Engineer: What surface of the target does this minibinder cover?

Analyst: The target is a LytR/CpsA/Psr regulator C-terminal domain-containing protein from the Parcubacteria group. The 73-residue binder covers a largely hydrophobic patch of strands and loops, along with a neighbouring helix. All structures and binding outcomes here are computed, not measured.

Engineer: The target sequence is MPTFILTGLMAFFILTGSAGHASAPALPTLEVALTAYNAVPYQTDGDPGVTASGAVANPAVVAARSRDLARELPFGTIIAVEPREGQGNCGLDKVASKIGYRVIADTMNARITNTVDILFDKESNARTLGFCEEVTIRIVGKIDLSKPSYLPRSQAVLAAAVGASGLALK

The starting binder is MVEAFMRLSREDQREVLAELFGVDPDEPAYSSDPPVYRNFQSLLAMLNDGSPAQRQEGEQILRALLIFLLNAA

Predicted starting complex, target first:
């Protein structure tokens, strides 16, 4: 059987092969408003903030979503934010490198709909982003947040390899 | 951090990511569910066997996941 006939399966496994690569299928997307918030009124380095998912509110990797998006963006969803023509006059291009890939781990005020909210550690980055009327959210994958953070083999192996400890810089 | 992960054995890489994705490392990925399109096996393939662009993307995803897992800055 030609490998491209199994493109859906090949997208996950062909990436391991050198010859005969097939294109991955397009990842799912949503169009949402994009806002930012920061931890400045909020969280200190010695006080691990807890998000609605129970995960630590790490501004390098956390995003929130409005509650109406619970089906499309469940906690643990890995997203990328992509610009589009309808985004409005916002600073997405200026702070995109500070957003990176994000894990959906928090919710927003119940009044807000169809919105993703990026946690920044610096108020200036939140101000620079401002409000984007419509951006593309690409769904990249989903990790499992239903298990406790007892991933002890993974955390122990990685902590030993990276030298991370309670003193690791945040 | 990515560098430390890449120094792990392939077996340890598989186990770490499979735990994070909530799957058995020995079971194949299932492609019909949107949350598993970029499962741990696809990510490992991007990191170890991908084109330069795929490796760059995989490393950015891995960095985010490792920061999340370890709560590192």
């Amino acid at each position: 059987m030609p490998t491209f006939i199994l493109t859906g399966l090949m997208a996950f496994f062909i990436l391991t092969g050198s010859a005969g690569h097939a294109s991955a299928p397009a990842l799912p997307t949503l169009e949402v408003a994009l806002t930012a918030y920061n931890a400045v009124p909020y969280q200190t380095d010695g006080d691990p903030g807890v998000t609605a998912s129970g995960a630590v509110a790490n501004p390098a990797v956390v995003a929130a979503r409005s509650r109406d998006l619970a089906r499309e963006l469940p906690f643990g969803t890995i997203i990328a934010v992509e610009p589009r023509e309808g985004q409005g006059n916002c600073g997405l291009d200026k702070v995109a490198s500070k957003i990176g890939y994000r894990v959906i781990a928090d919710t927003m005020n119940a009044r807000i709909t169809n919105t993703v909210d990026i946690l920044f550690d610096k108020e200036s980055n939140a101000r620079t982003l401002g409000f984007c009327e419509e951006v593309t959210i690409r769904i990249v994958g989903k990790i499992d947040l239903s298990k406790p953070s007892y991933l002890p083999r993974s955390q122990a192996v990685l902590a030993a390899a990276v030298g991370a400890s309670g003193l690791a810089l945040k | 951090m990515v560098e430390a992960f890449m120094r792990l054995s392939r077996e340890d890489q598989r186990e770490v990511l499979a735990e994070l994705f909530g799957v058995d490392p020995d079971e194949p990925a299932y492609s019909s569910d949107p949350p598993v399109y970029r499962n741990f096996q696809s990510l490992l393939a991007m990191l170890n066997d991908g084109s330069p662009a795929q490796r760059q993307e995989g490393e950015q995803i891995l960095r985010a996941l490792l920061i999340f897992l370890l709560n590192a800055a």

What happens with alanine in place of Ile61 and asparagine in place of Leu69?

Analyst: The mutant scores far below the start. Both positions lie in binder helix 4, where Ile61 rests against target Tyr101 and Val140, and Leu69 against target Leu151 and Gln155. The mutant has no reliably predicted placement. Lost hydrophobic contact is a plausible cause, though neither mutation can be blamed alone.

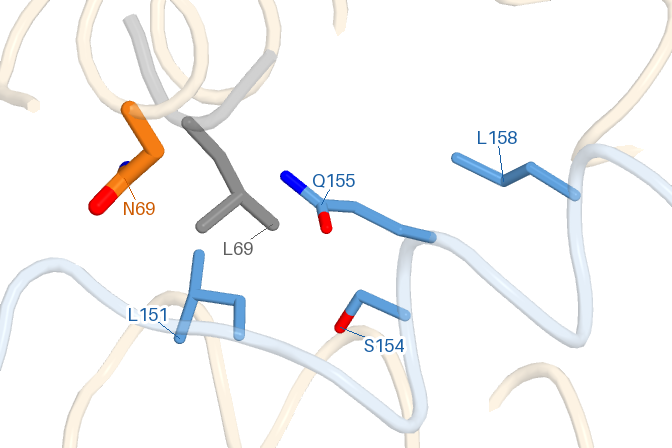
Asparagine in place of Leu69 near target Leu151 and Gln155, with the old side chain gray, the new one orange and target residues blue. Each close-up shows one of several predicted models, with close polar atoms joined by dashes; the text follows the consensus of the predictions, so the two can differ.

Engineer: And alanine in place of Gln60, with arginine in place of Leu69?

Analyst: Predicted affinity increases greatly, making this the running best. Binder Ala60 still touches target Tyr101, while Arg69 leaves target Leu151 and Gln155 for Ile143. The binder shifts: its Phe21 takes over from Leu20 in a backbone hydrogen bond to target Asp144, and its Tyr37 reaches target Gly141 and Lys142. Arginine's long hydrocarbon stem may suit this arrangement, but the gain belongs to the pair.

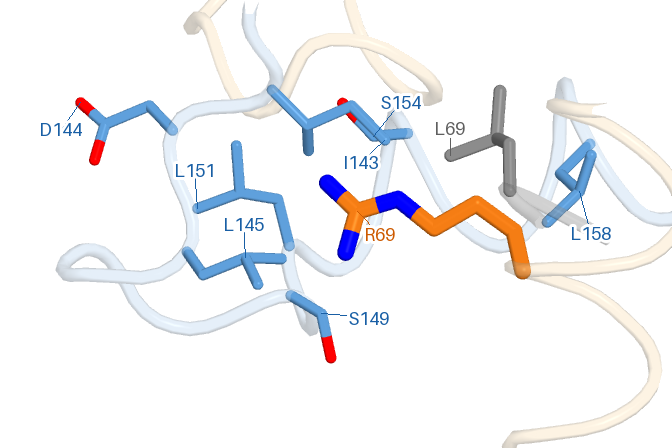
Arginine in place of Leu69, with target Ile143, Asp144 and Leu151.

Engineer: What about serine in place of Ala4 and tyrosine in place of Phe68?

Analyst: The modelled interaction gets weaker. Ser4, in helix 1, touches target Ala161 and Val162, where alanine only grazes the former. Tyr68 keeps phenylalanine's target pocket, including Ala55, Val61, Val103 and Leu145. Burying a hydroxyl among such nonpolar side chains is probably costly.

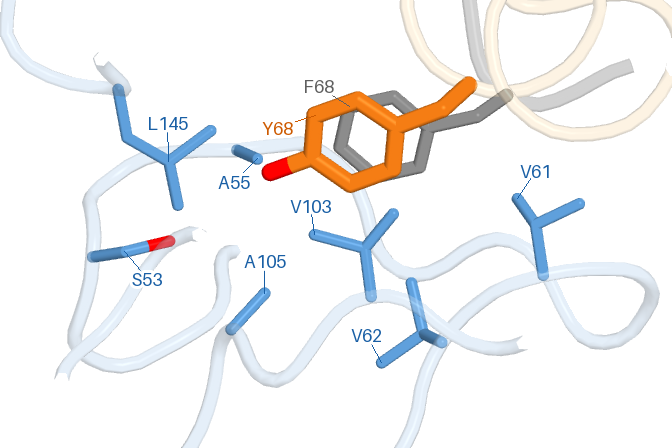
Tyrosine in place of Phe68, among target Ala55, Val61, Val103 and Leu145.

Engineer: How about tyrosine in place of Leu20 and asparagine in place of Arg38?

Analyst: It scores about level with the running best. In helix 2, Leu20 only brushes target Ile143, whereas Tyr20 meets target Leu151 and Ser154. In helix 3, Asn38 loses arginine's packing and backbone hydrogen bond with target Val140. The gain and loss may cancel.

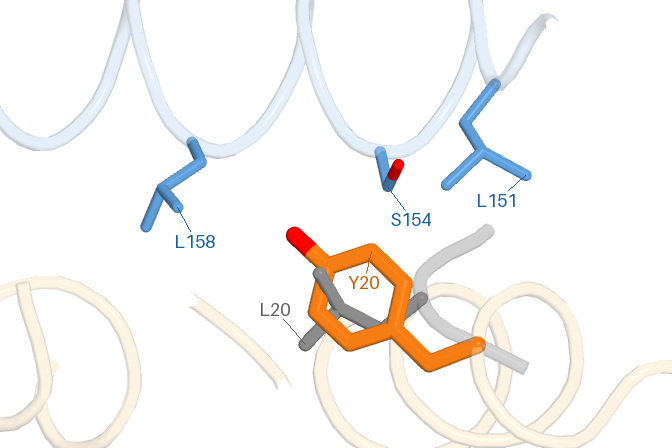
Tyrosine in place of Leu20, beside target Leu151, Ser154 and Leu158.

Engineer: And tyrosine in place of both Ala53 and Phe68?

Analyst: Predicted affinity decreases sharply. Binder position 53, in helix 4, has no stable target contact either way. Tyr68 loses touch with target Val62 and Leu145, and nearby binder Ile61 and Ala64 lose contacts too. Both mutants containing Tyr68 fall behind, suggesting the pocket prefers phenylalanine, although neither isolates that mutation.

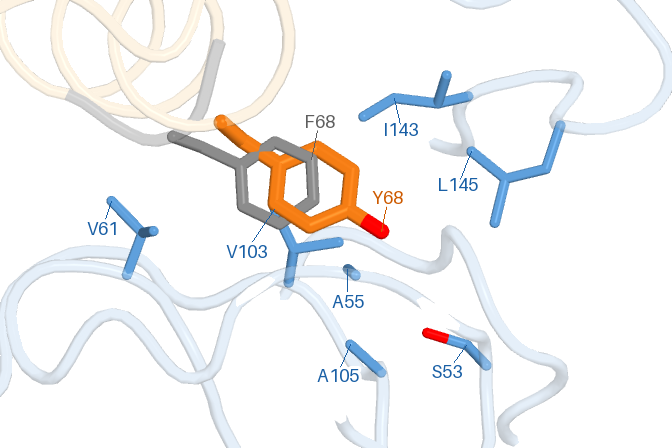
Tyrosine in place of Phe68, with target Val61, Val103, Ala105 and Ile143.

Engineer: What comes of histidine in place of Pro25 and tryptophan in place of Arg38?

Analyst: The modelled interaction is about as strong as before. Binder loop position 25 engages nothing steadily in either form. Trp38 still hydrogen-bonds to the target's Val140 backbone and adds target Leu27 and Gly141, but binder Ile61 slips off Val140. The bigger ring brings no evident net benefit.

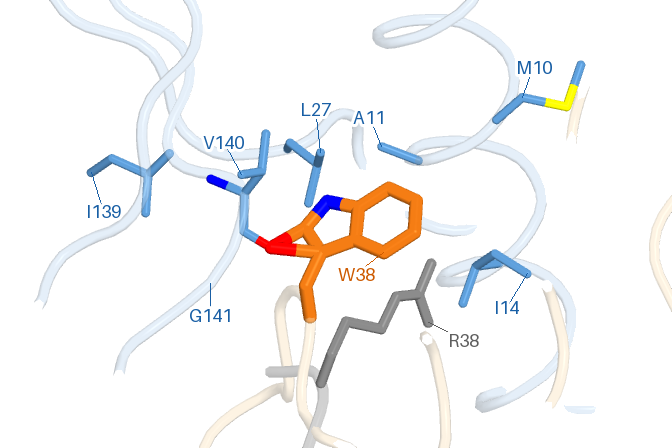
Tryptophan in place of Arg38, near target Leu27, Val140 and Gly141.

Engineer: Isoleucine in place of Ala60, with proline in place of Ile61?

Analyst: That scores far below the running best. Both original residues touch target Tyr101, and Ile61 also meets target Val140. The mutant's placement is too uncertain to read contacts from. Proline lacks the backbone hydrogen that a helix uses for bonding, so it plausibly distorts helix 4.

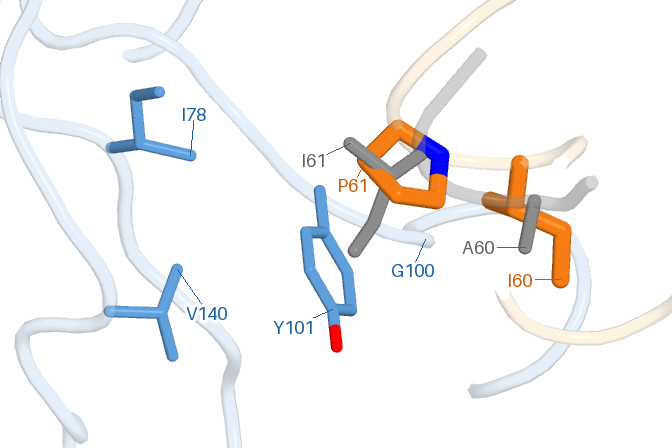
Proline in place of Ile61 and isoleucine in place of Ala60, near target Tyr101 and Val140.

Engineer: What about methionine in place of Val36 and glutamate in place of Ile67?

Analyst: The modelled interaction gets much weaker. As the binder shifts, its position 36 in helix 3 trades target Pro28 for Lys142, Ile143 and Asp144. Glu67 gains a hydrogen bond to target Asn58 but remains against target Val61. A charge on that nonpolar surface may cost more than the bond returns, though methionine could also contribute.

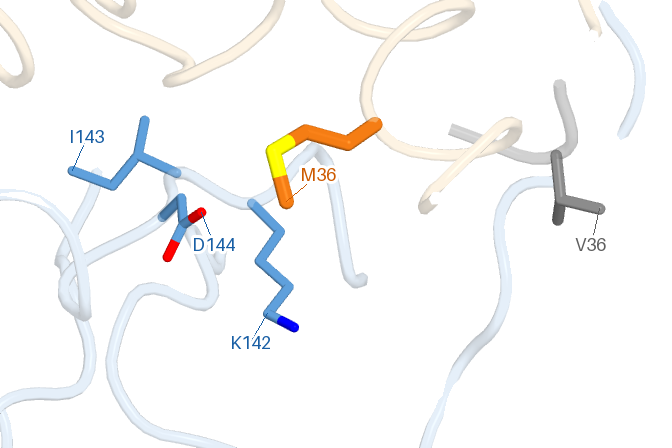
Methionine in place of Val36 near target Lys142, Ile143 and Asp144, with the old binder overlaid on the new pose.

Engineer: And isoleucine in place of Val16, with leucine in place of Ala60?

Analyst: Predicted affinity is essentially unchanged. Position 16, in binder helix 2, exchanges target Val157 for Ser154 and Leu158, while Leu60 keeps target Tyr101. Both sites seem to have room for a larger hydrophobic side chain.

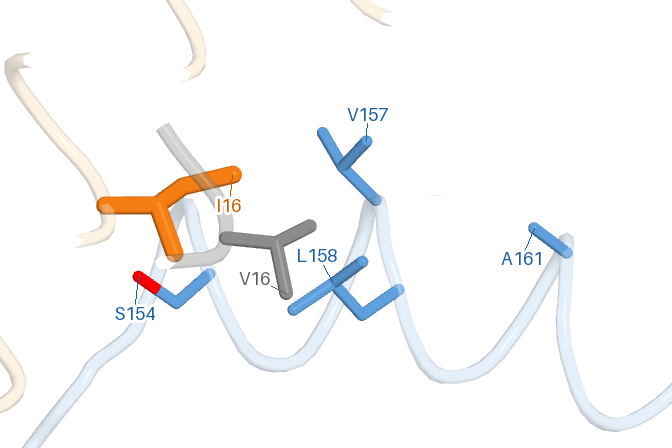
Isoleucine in place of Val16, beside target Ser154, Val157 and Leu158.

Engineer: How do serine in place of Asn39 and arginine in place of Ser42 fare?

Analyst: This mutant scores above the running best and replaces it. Neither original helix 3 residue holds a target contact. Ser39 now touches target Gly141 and Lys142, hydrogen-bonding to the latter's backbone. Arg42 reaches target Leu27 and bonds to the target's Val140 backbone. Binder Tyr37 and Arg38 give up contacts along this strand, so the new pair may simply fit it better.

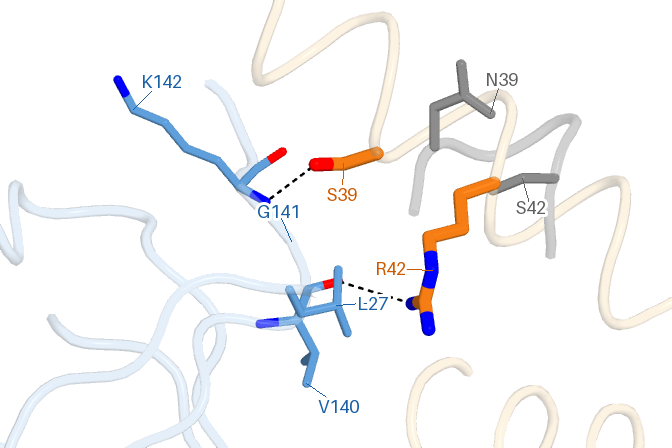
Arginine in place of Ser42 and serine in place of Asn39, with target Leu27, Val140, Gly141 and Lys142.

Engineer: Histidine in place of Val16 and glutamate in place of Tyr30?

Analyst: The modelled interaction holds roughly steady. His16 keeps valine's contacts with target Ser154 and Val157 and hydrogen-bonds to that serine. Binder Glu19 loses its bond to the same serine's backbone, perhaps offsetting the gain. Binder loop position 30 has no lasting contact in either version.

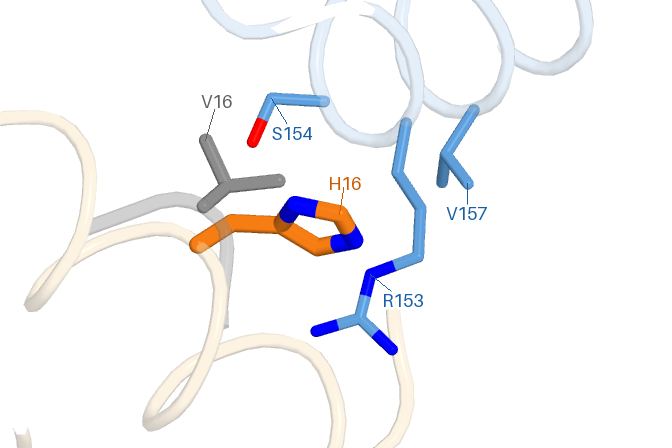
Histidine in place of Val16, near target Arg153, Ser154 and Val157.

Engineer: What about isoleucine in place of Val36 and histidine in place of Glu57?

Analyst: It scores about the same as the running best. Ile36 covers target Lys142, Ile143 and Asp144, as valine now does. His57, in helix 4, preserves the hydrogen bond to target Tyr101, with less packing. Each seems to do much the same job as its predecessor.

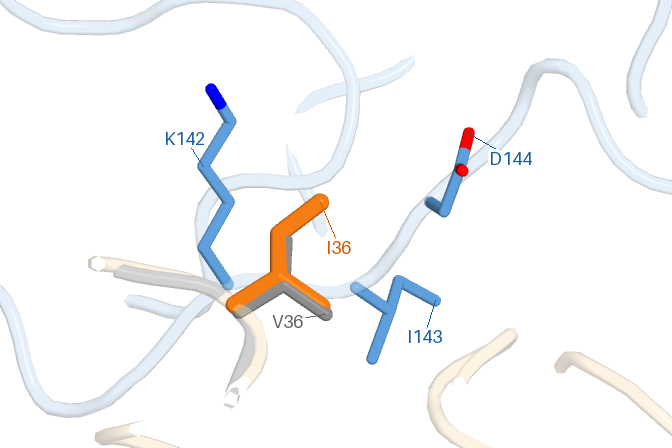
Isoleucine in place of Val36, beside target Lys142, Ile143 and Asp144.

Engineer: And glutamate in place of Pro35, with tyrosine in place of Ser39?

Analyst: Predicted affinity increases, and both mutations carry forward. In helix 3, Pro35 hardly reaches target Lys142, whereas Glu35 forms a salt bridge with it. Tyr39 gives up serine's hydrogen bond but lies along the target strand from Ile139 to Lys142. In the adjoining binder loop, Asp33 also pairs with that lysine, and Ser31 bonds to target Asp144. Matched charges and broader packing may both help.

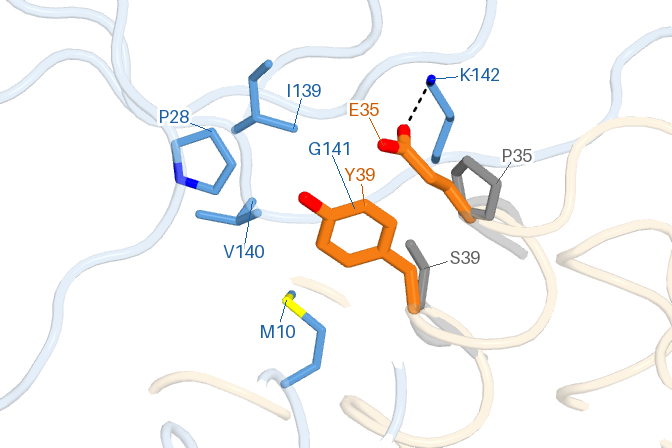
Tyrosine in place of Ser39 and glutamate in place of Pro35 near target Ile139 to Lys142, with the old binder overlaid on the new pose.

Engineer: What happens with glutamine in place of Glu19 and isoleucine in place of Leu65?

Analyst: Predicted affinity stays about level. Glu19, in helix 2, touches target Leu151 and Arg153 and bonds to Ser154. Gln19 instead bonds to the target's Ser149 backbone and meets its Tyr150, apparently an even trade. Ile65 keeps leucine's hydrophobic contacts with target Ile78 and Ile143.

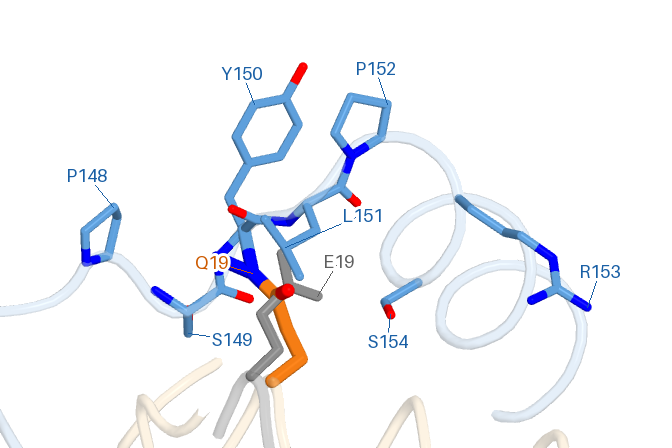
Glutamine in place of Glu19, with target Ser149, Tyr150, Leu151 and Ser154.

Engineer: And glutamate in place of Tyr30, with arginine in place of Gln41?

Analyst: The mutant scores roughly even with the running best. Glu30 loses tyrosine's contact with target Lys147, and binder Ser31 loses its bond to target Asp144, suggesting that these loop contacts matter little. Position 41, in binder helix 3, has no stable target partner either way.

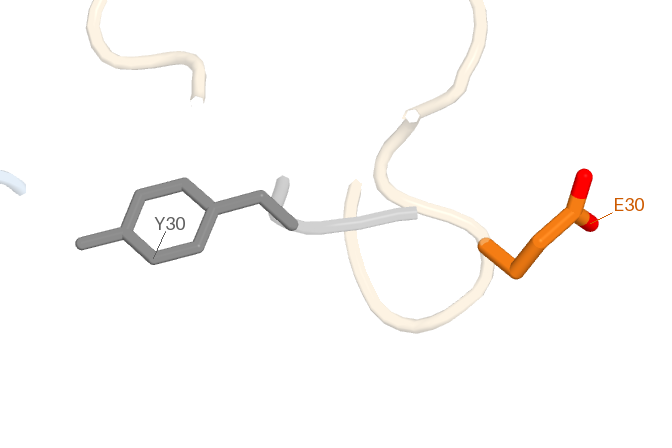
Glutamate in place of Tyr30, with the old binder overlaid on the new pose and no target residue close enough to draw.

Engineer: Which design comes out best overall?

Analyst: The one with alanine in place of Gln60, arginine in place of both Leu69 and Ser42, glutamate in place of Pro35, and tyrosine in place of Asn39, by way of serine. It scores far above the start, and its interface is confidently predicted.

Its sequence is MVEAFMRLSREDQREVLAELFGVDPDEPAYSSDPEVYRYFQRLLAMLNDGSPAQRQEGEAILRALLIFRLNAA

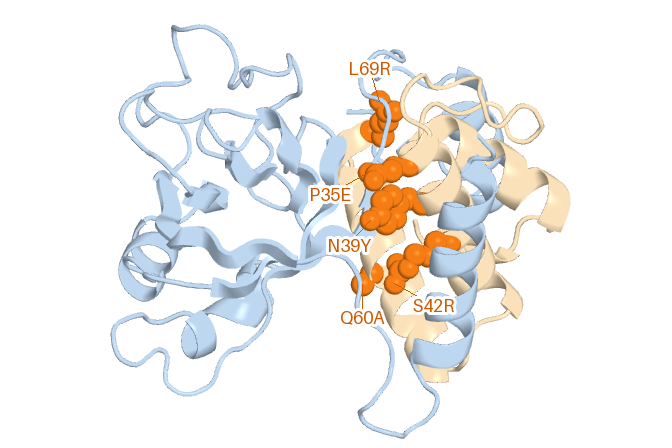
The whole final complex, with the target pale blue, the binder pale orange and side chains that differ from the start as orange spheres.

Engineer: So what does this target want from a binder?

Analyst: The predictions favor a hydrophobic face on helix 4: Phe68 in the nonpolar pocket, Ile61 against target Tyr101 and Val140, Ile67 against target Val61, and leucine or isoleucine at position 65. Alongside it they favor binder Ala60 together with Arg69, which in the best design lies against target Ile143 and Leu151 and bonds to the target's Asp144 backbone.

On helix 3, they favor an acid at 35 for target Lys142, an aromatic ring at 39 along the strand, and a long arginine at 42 reaching target Leu27. Binder positions 16, 19, 30, 38 and 57 appear more tolerant.

Since the mutations come in pairs, these individual preferences are inferences. With that caution, the predictions argue against proline at binder position 61, alanine there combined with asparagine at 69, a negative charge at 67, and a hydroxyl on the ring at 68.